A nanobody against a Deltaproteobacteria nucleotidyl transferase domain protein

The target was a polymerase nucleotidyl transferase domain-containing protein from unclassified Deltaproteobacteria.

Target sequence: MAPTKIRKIVEKFKVGLRKAGFPPVRVYLFGSHARNEARRDSDIDICLVSREFKRHKERYRSEAVYIAFRTDPSIQLVLADPEEFKSNRLSPLFSRIRKEAIAA

Starting nanobody, numbered sequentially along the chain: QVKLEESGGGLVQAGGSLRLSCAASERTLSTGLHAWFRQAPGAEREFVAVILWPRGHAYYADSVKGRFTISRDNAKVTVYLQMNNLKREDTAVYFCAVEGEKISIYRARAYDYWGQGTQVTVSS

In silico complex, binder last:
């Protein structure tokens, strides 16, 4: 349900991740853009999910932030391993993401 | 658990310089986004600068680009903001901040850890 402009930004970001050698990641759009409630200056909320984030999350986080910065400064990131993504007890953020996320 | 303490603020004439420091209480904050925000009376907090550590990349608000430089001393877990060619419009309380679970370059609401602030006053 995301507008064409947002889909292009997300695709550019995904290309950047692949060029940087990221492992396969699931990419989810959430927040106001996923709810179709975005305003002109709304953040582009993206969640990345990969098993590789369990042991090396800080390194991948640093690289993902850099790629997001070069892609579009409006991108906000959350990184999770699959267990964090599915868990309600670690953070209420992930329960909100799971309810509204759109695979991108 | 993370405590941030700003220092280095004060009164300075327009055109002058100040260097702000932000010391962190925990060395486990060795990676991620460390930022400065500022708030003038009656205004919302606005983004000033951020550094992505350890890569060292920095991003600046347009209003301060070319005049302010953010840096970090990894040995002391201290982030600095060098402010040159200060203008009256730079008068504000300056806050340092560290990212939370969401990671955003310039959105204050994405930062979970904040210092108490240090006053910078630029006189004519």
């Amino acid at each position: 349900m995301a507008p064409t402009k947002i889909r292009k930004i997300v695709e550019k970001f995904k290309v950047g991740l692949r060029k940087a050698g990221f492992p396969p990641v699931r990419v989810y759009l959430f927040g106001s853009h996923a709810r179709n409630e975005a305003r002109r200056d709304s953040d582009i909320d993206i969640c990345l999910v990969s098993r590789e984030f369990k042991r090396h999350k800080e390194r991948y986080r640093s690289e993902a932030v850099y790629i997001a910065f070069r892609t579009d400064p409006s991108i906000q990131l959350v990184l999770a391993d699959p267990e964090e993504f599915k868990s309600n007890r670690l953070s209420p953020l992930f329960s909100r993401i799971r309810k509204e996320a759109i695979a991108a | 658990q993370v405590k941030l303490e700003e220092s280095g603020g004060g009164l300075v004439q327009a055109g002058g310089s100040l260097r702000l420091s932000c010391a962190a209480s925990e060395r486990t904050l060795s990676t991620g986004l460390h930022a400065w925000f500022r708030q003038a009376p009656g205004a919302e907090r606005e983004f000033v600068a951020v550094i992505l550590w350890p890569r060292g990349h920095a991003y600046y608000a347009d209003s301060v680009k070319g005049r302010f430089t953010i840096s970090r001393d990894n040995a002391k877990v201290t982030v600095y903001l060098q402010m040159n060619n200060l203008k009256r419009e730079d008068t504000a309380v300056y806050f340092c901040a560290v990212e939370g679970e969401k990671i955003s370059i310039y959105r204050a609401r994405a930062y979970d850890y904040w210092g108490q602030g240090t006053q910078v006053t630029v006189s004519s």

All structures and binding effects described here were predicted by computation, and none was measured.

1. The first variant gave the nanobody tyrosine in place of Arg55, phenylalanine in place of Ile103, asparagine in place of Ser104 and glycine in place of Arg107. It scored below the parent sequence, meaning the best design so far, which was kept unless outperformed. The arginines had formed salt bridges with target Glu63 and Asp43, and Ile103 had lain against target Arg61, Val65 and Leu77. The variant had no reliable pose, perhaps because both positive charges were gone.

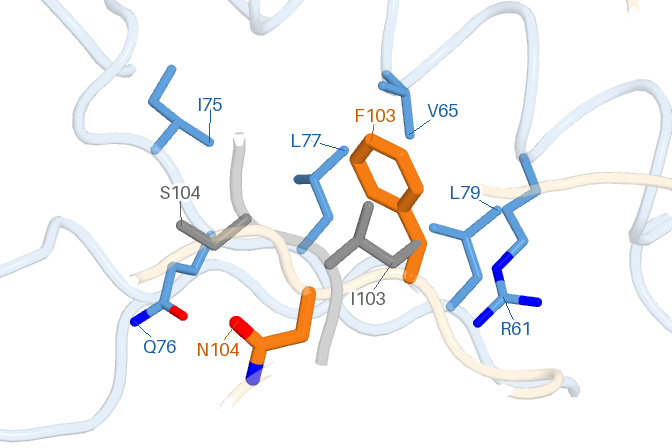
Phe103 and Asn104, overlaid on the earlier pose near target Arg61, Gln76 and Leu77, with old side chains gray, new ones orange and target residues blue. Here and below, any dashes link polar atoms that lie close in one sampled model; the description keeps to bonds found in a majority of the models.

2. Methionine in place of Thr31 and tyrosine in place of Lys102 were predicted to impair binding. Thr31 had hydrogen-bonded to target Glu58, while Lys102 had touched target Phe30 and paired with target Asp45. Neither new side chain could form a salt bridge, but the placement was too uncertain to show what mattered.

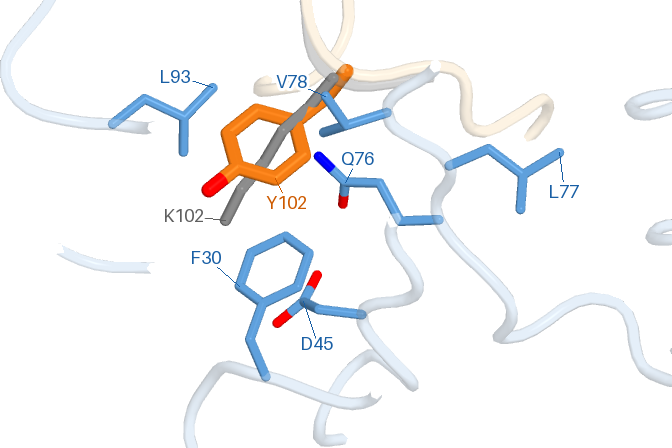
Tyrosine in place of Lys102, with target Phe30, Asp45 and Val78.

3. With isoleucine in place of Leu33 and arginine in place of His57, the variant outperformed the parent sequence in silico, and both replacements were carried forward. Ile33 kept the contact with target Val65. Arg57 still lay against target Tyr66 and added a salt bridge to target Glu63, plausibly because arginine is longer and more reliably charged than histidine. The binder's Tyr59 also reached target Tyr66, although Arg55 left it and Ile103 left target Val65.

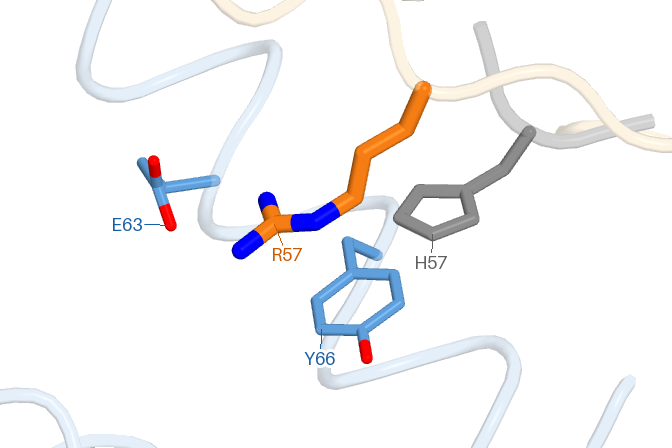
Arginine in place of His57, with target Glu63 and Tyr66.

4. Phenylalanine in place of Leu29, arginine in place of Ser30, leucine in place of Ile33 and isoleucine in place of Ala110 were disfavored by the calculation. No dependable pose emerged. Of the old residues, only Ile33 had made firm contact, with target Val65, and leucine had served there before, so the contacts offered little explanation.

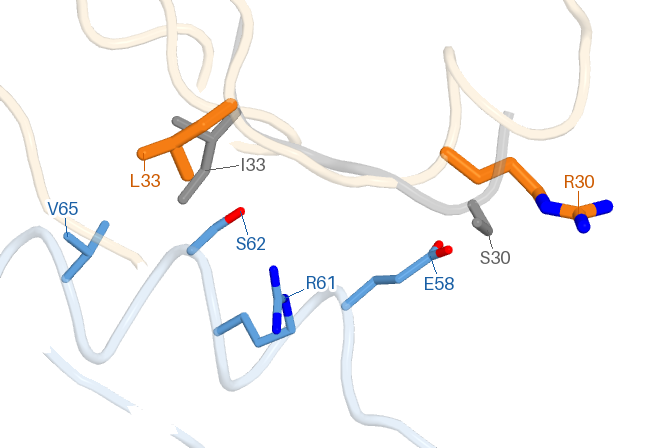
Leu33 and Arg30, with target Glu58, Ser62 and Val65.

5. Asparagine in place of Leu29 and phenylalanine in place of Ile105 were expected to reduce affinity. Position 29 made no lasting contact either way. Phe105 retained target Phe69 and also reached target Val65, so the contacts did not account for the decline.

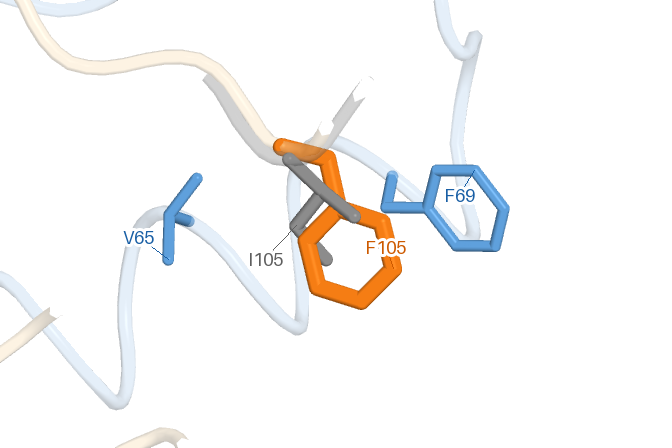
Phenylalanine in place of Ile105, with target Val65 and Phe69.

6. Glutamine in place of Tyr59 and leucine in place of Ala110 left predicted binding about unchanged. Gln59 only grazed target Tyr66 and Phe69, where the tyrosine ring had rested, and Lys102 lost target Phe30. Leu110 made fuller contact with target Gln76 than alanine had, possibly offsetting those losses.

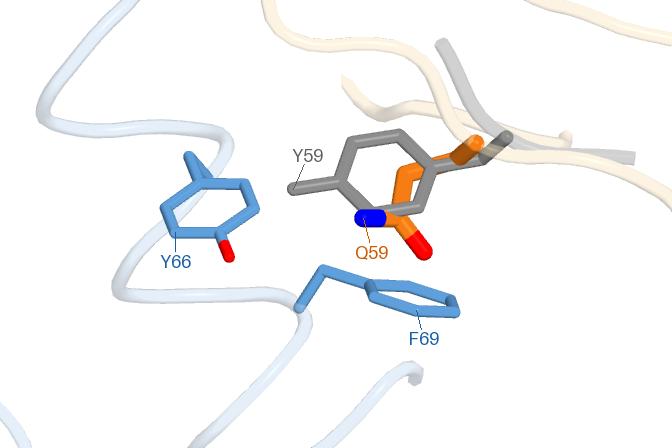
Glutamine in place of Tyr59, with target Tyr66 and Phe69.

7. Alanine in place of Gly32, asparagine in place of Ile33, leucine in place of Ile103 and lysine in place of Arg109 underperformed in silico. The model could not place this variant with confidence. Polar asparagine may have suited target Val65 poorly, or leucine may have disturbed position 103, whose backbone had hydrogen-bonded to that of target Leu77. Lysine preserved the charge that had paired with target Asp43.

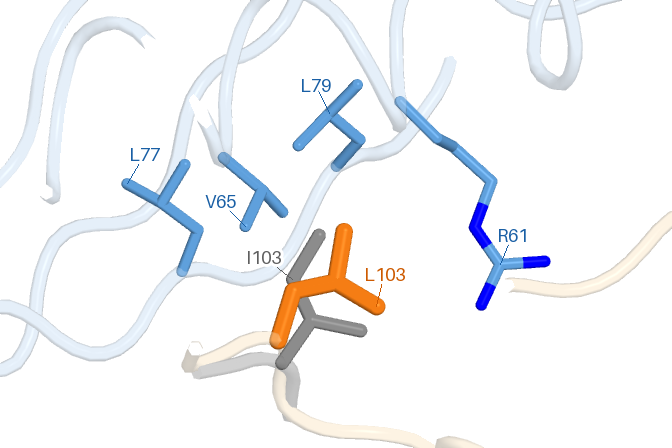
Leucine in place of Ile103, with target Arg61, Val65 and Leu77.

8. A variant with aspartate in place of Pro54, histidine in place of Arg57, tryptophan in place of Tyr59 and aspartate in place of Ile103 scored far below the parent sequence. Its pose was unresolved. It gave up the arginine that had paired with target Glu63 and put a charge where isoleucine had packed against target Leu77. Burying a carboxylate is generally costly, although its share here could not be separated.

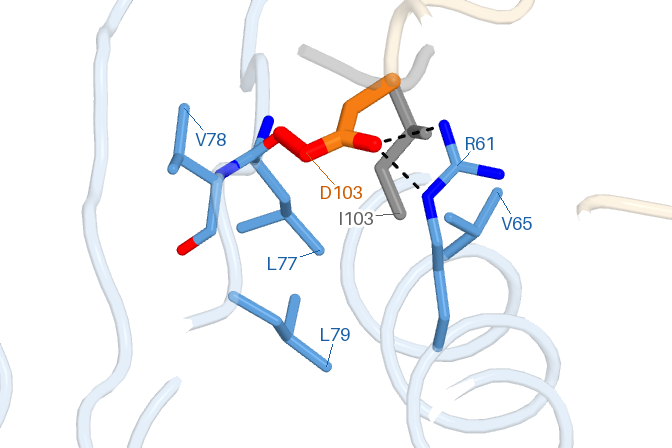
Aspartate in place of Ile103, with target Arg61, Val65 and Leu77.

9. Lysine in place of Thr31, aspartate in place of Glu99, methionine in place of Glu101 and tyrosine in place of Lys102 scored about level with the parent sequence. Lys31 leaned on target Glu58, and Asp99 preserved the salt bridge to target Arg61. Met101 extended its contact from target Leu93 to Val78 and Phe94, while Tyr102 matched lysine's packing on target Phe30, Gln76, Val78 and Leu93. The binder's Trp53 gained contacts and Leu52 lost target Tyr66. Position 102 apparently needed no charge in this setting, despite variant 2.

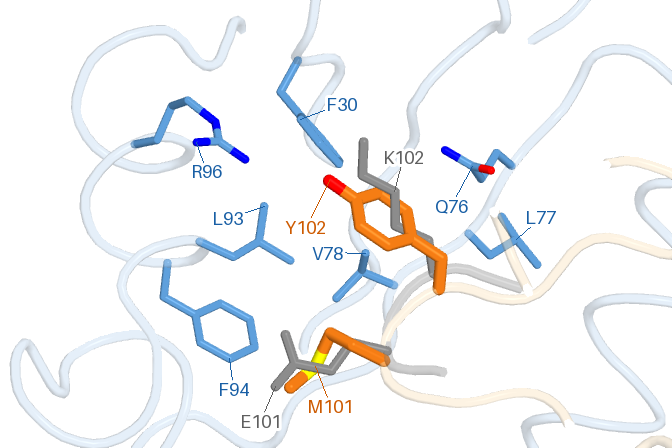
Tyr102 and Met101, with target Phe30, Val78, Leu93 and Phe94.

10. Alanine in place of Thr31 and lysine in place of Ile33 were predicted to impair binding severely. No trustworthy pose was found. Thr31 had only brushed target Glu58 in the parent sequence, so the likelier cause was a charged lysine where isoleucine had met the nonpolar target Val65.

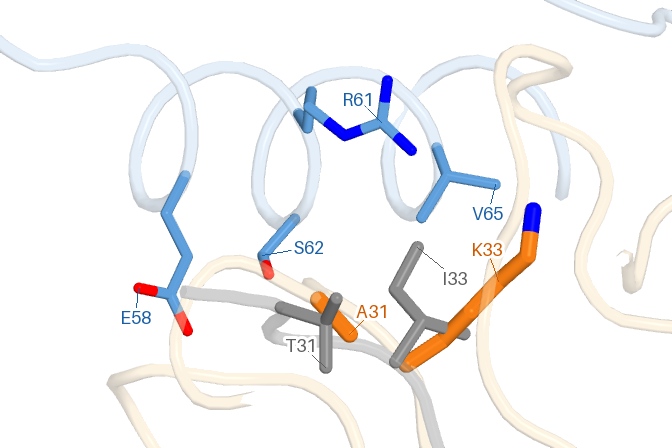
Lys33 and Ala31, overlaid on the earlier pose near target Glu58, Arg61 and Val65.

11. The calculation was essentially indifferent to alanine in place of Gly32 and serine in place of Arg109. Ala32 made no lasting contact, and Ser109 gave up the salt bridge to target Asp43. Meanwhile, Thr31 settled against target Glu58 and Ile103 regained target Val65. The bridge seemed dispensable here, perhaps because Arg107 could pair with the same aspartate.

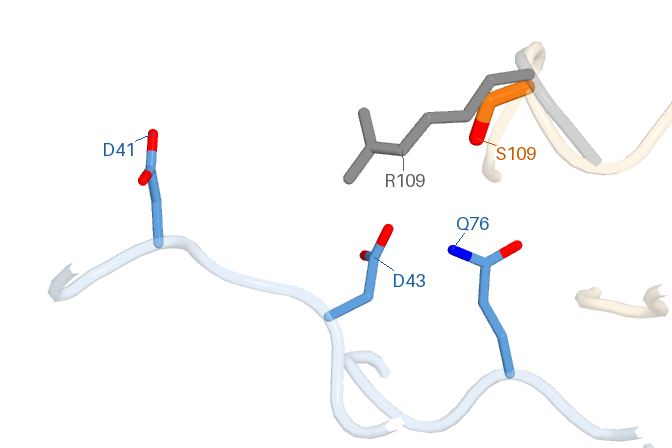
Serine in place of Arg109, with target Asp41, Asp43 and Gln76.

12. Glutamine in place of Leu52, glycine in place of Pro54, valine in place of Tyr59 and lysine in place of Arg107 were strongly disfavored by the calculation. The binding mode became uncertain. Leu52 and Tyr59 had together covered target Val65, Tyr66 and Phe69, a patch that polar glutamine and short valine might cover poorly. Glycine may also have loosened the loop, while lysine kept the charge facing target Asp43.

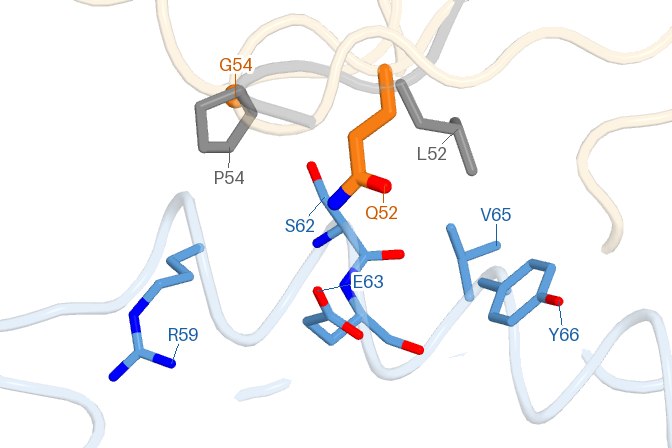
Gln52 and Gly54, overlaid on the earlier pose near target Arg59, Val65 and Tyr66.

13. Aspartate in place of Gly32 and tyrosine in place of Ile33 were expected to reduce affinity sharply. Gly32 had skimmed target Ser62, and Ile33 had rested on target Val65. With no reliable pose to inspect, crowding against this target helix was only a plausible cause.

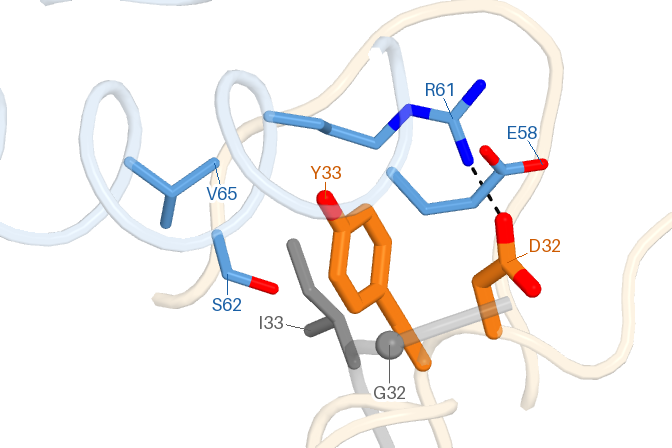
Tyr33 and Asp32, with target Glu58, Ser62 and Val65.

14. Glutamate in place of Leu29 and leucine in place of Ser30 made little difference in silico. Ser30 had only grazed target Glu58, and neither new residue held a contact, although Ile103 regained target Val65. Both positions appeared peripheral.

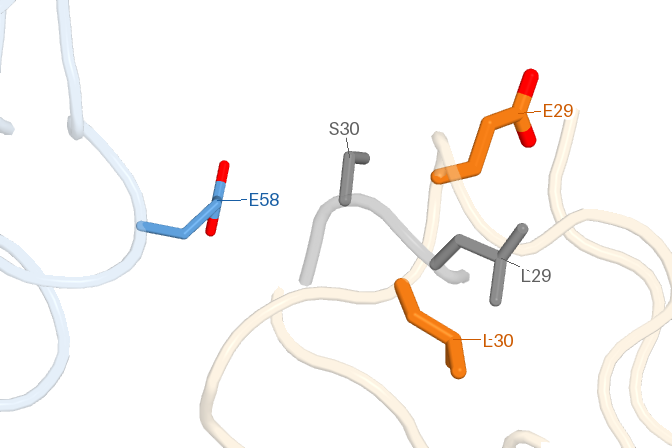
Leu30 and Glu29, with target Glu58.

15. The variant with phenylalanine in place of Leu52, glutamine in place of Arg57, glutamine in place of Glu99 and leucine in place of Tyr106 underperformed badly in silico. It could not be positioned reliably. The glutamines removed the charges that had paired with target Glu63 and Arg61. The other replacements reshaped side chains that had met target Val65, Tyr66, Phe69 and Pro73, so no single cause stood out.

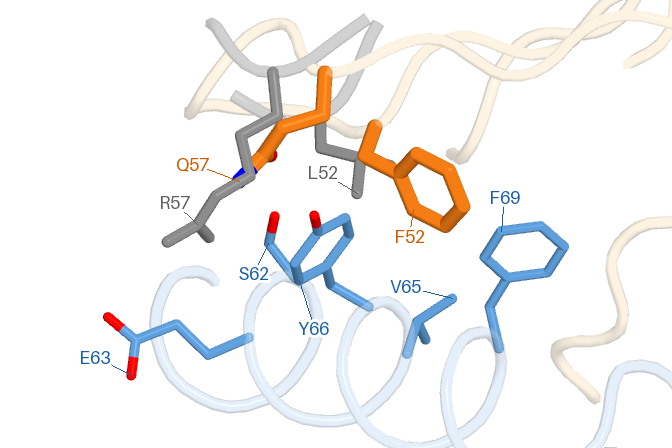
Phe52 and Gln57, with target Glu63, Val65 and Tyr66.

16. Valine in place of Leu52, tyrosine in place of Trp53, methionine in place of Tyr59 and asparagine in place of Gly100 scored far below the parent sequence. No convincing pose remained. The backbones of Trp53 and Gly100 had hydrogen-bonded to target Ser62 and Arg61, respectively. A side chain at position 100 may have obstructed that approach, and smaller residues at 52 and 59 may have covered target Tyr66 less well.

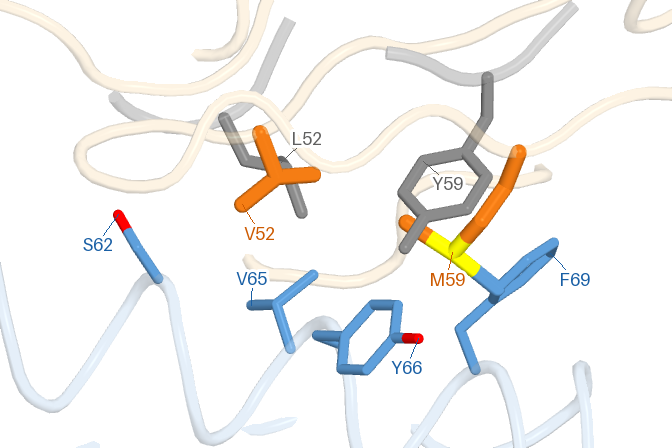
Met59 and Val52, with target Val65, Tyr66 and Phe69.

17. Phenylalanine in place of Pro54, asparagine in place of Ser104, leucine in place of Ile105 and threonine in place of Tyr106 were predicted to improve binding greatly, and this variant became the parent sequence. Phe54 lay against target Arg59 and Glu63, where proline had scarcely reached the arginine. Asn104 kept target Gln76 and added hydrogen bonds from its amide-bearing residue to the backbone of target Pro73 and Ile75. Leu105 spanned target Val65 as well as Phe69, while Thr106 kept Phe69 but released Pro73. The binder's Trp53 traded its hydrogen bond for packing on target Glu58 and Arg59, Ile33 left target Val65, and Arg55 lost its salt bridge. The gain belonged to the combination, since Asn104 had also been present in variant 1.

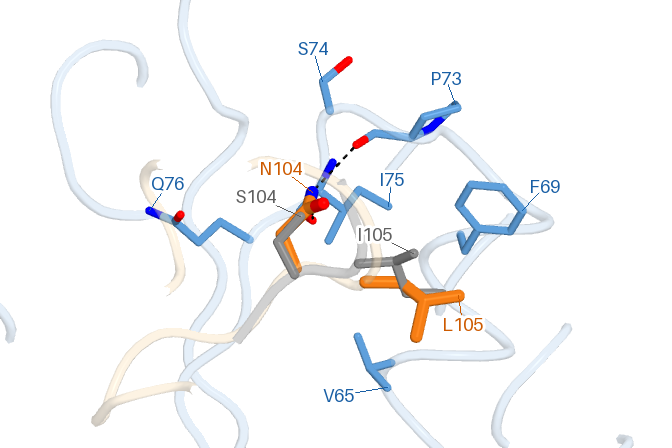
Asn104 and Leu105, with target Val65, Phe69, Pro73, Ile75 and Gln76.

18. Isoleucine in place of Glu99, tryptophan in place of Gly100, tyrosine in place of Ile103 and asparagine in place of Leu105 were heavily disfavored by the calculation. The pose was again indeterminate. Glu99 had by then only skirted target Arg61. More probably, the large rings crowded the approach of positions 100 and 103 to target Arg61 and Leu77, or asparagine suited target Val65 and Phe69 poorly.

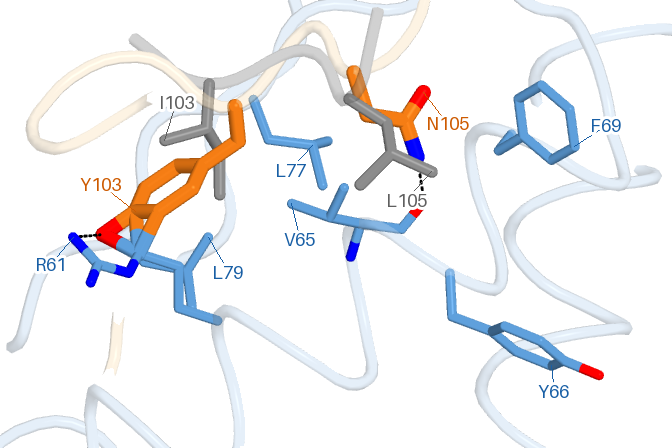
Tyr103 and Asn105, with target Arg61, Val65, Phe69 and Leu77.

Variant 17 was the best design overall. It scored far above the starting nanobody, with a moderately confident predicted interface, and carried Ile33, Phe54, Arg57, Asn104, Leu105 and Thr106.

Final sequence: QVKLEESGGGLVQAGGSLRLSCAASERTLSTGIHAWFRQAPGAEREFVAVILWFRGRAYYADSVKGRFTISRDNAKVTVYLQMNNLKREDTAVYFCAVEGEKINLTRARAYDYWGQGTQVTVSS

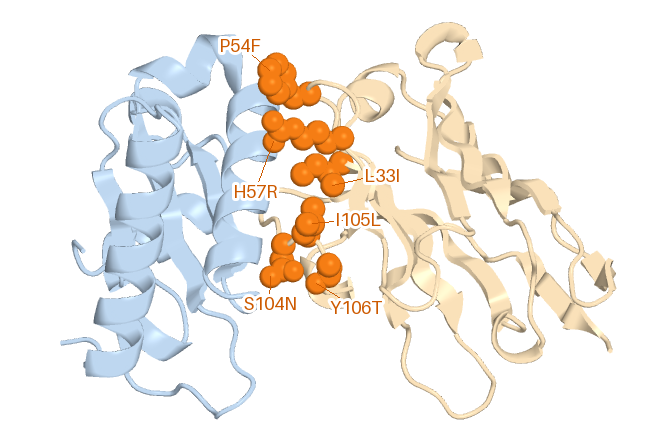
The final complex, with the target pale blue, the binder pale orange and side chains that differ from the start as orange spheres.

The predictions favored a CDR3 loop fitted between the target's Arg61–Phe69 helical face and its Ile75–Val78 strand. Gly100 and Ile103 made backbone hydrogen bonds with target Arg61 and Leu77, and every variant altering either lost ground, though always alongside other replacements. The favored loop continued with hydrogen-bonding asparagine at 104, aliphatic leucine at 105 and threonine at 106. Positions 101 and 102 accepted different long side chains near target Leu93. Arg107 and Arg109 supplied positive charge toward target Asp43, with the latter appearing more expendable.

In CDR2, the predictions favored Leu52 and the aromatic Trp53, Phe54 and Tyr59 along the target helix from Glu58 to Tyr66. Arg57 arrived with an improvement, but its salt bridge was not among the final contacts. The calculations argued against combinations that put polar, charged or aromatic residues at 33 or 103, bulk at 100, or anything tried other than leucine at 52. Extra contacts alone did not ensure better predicted binding.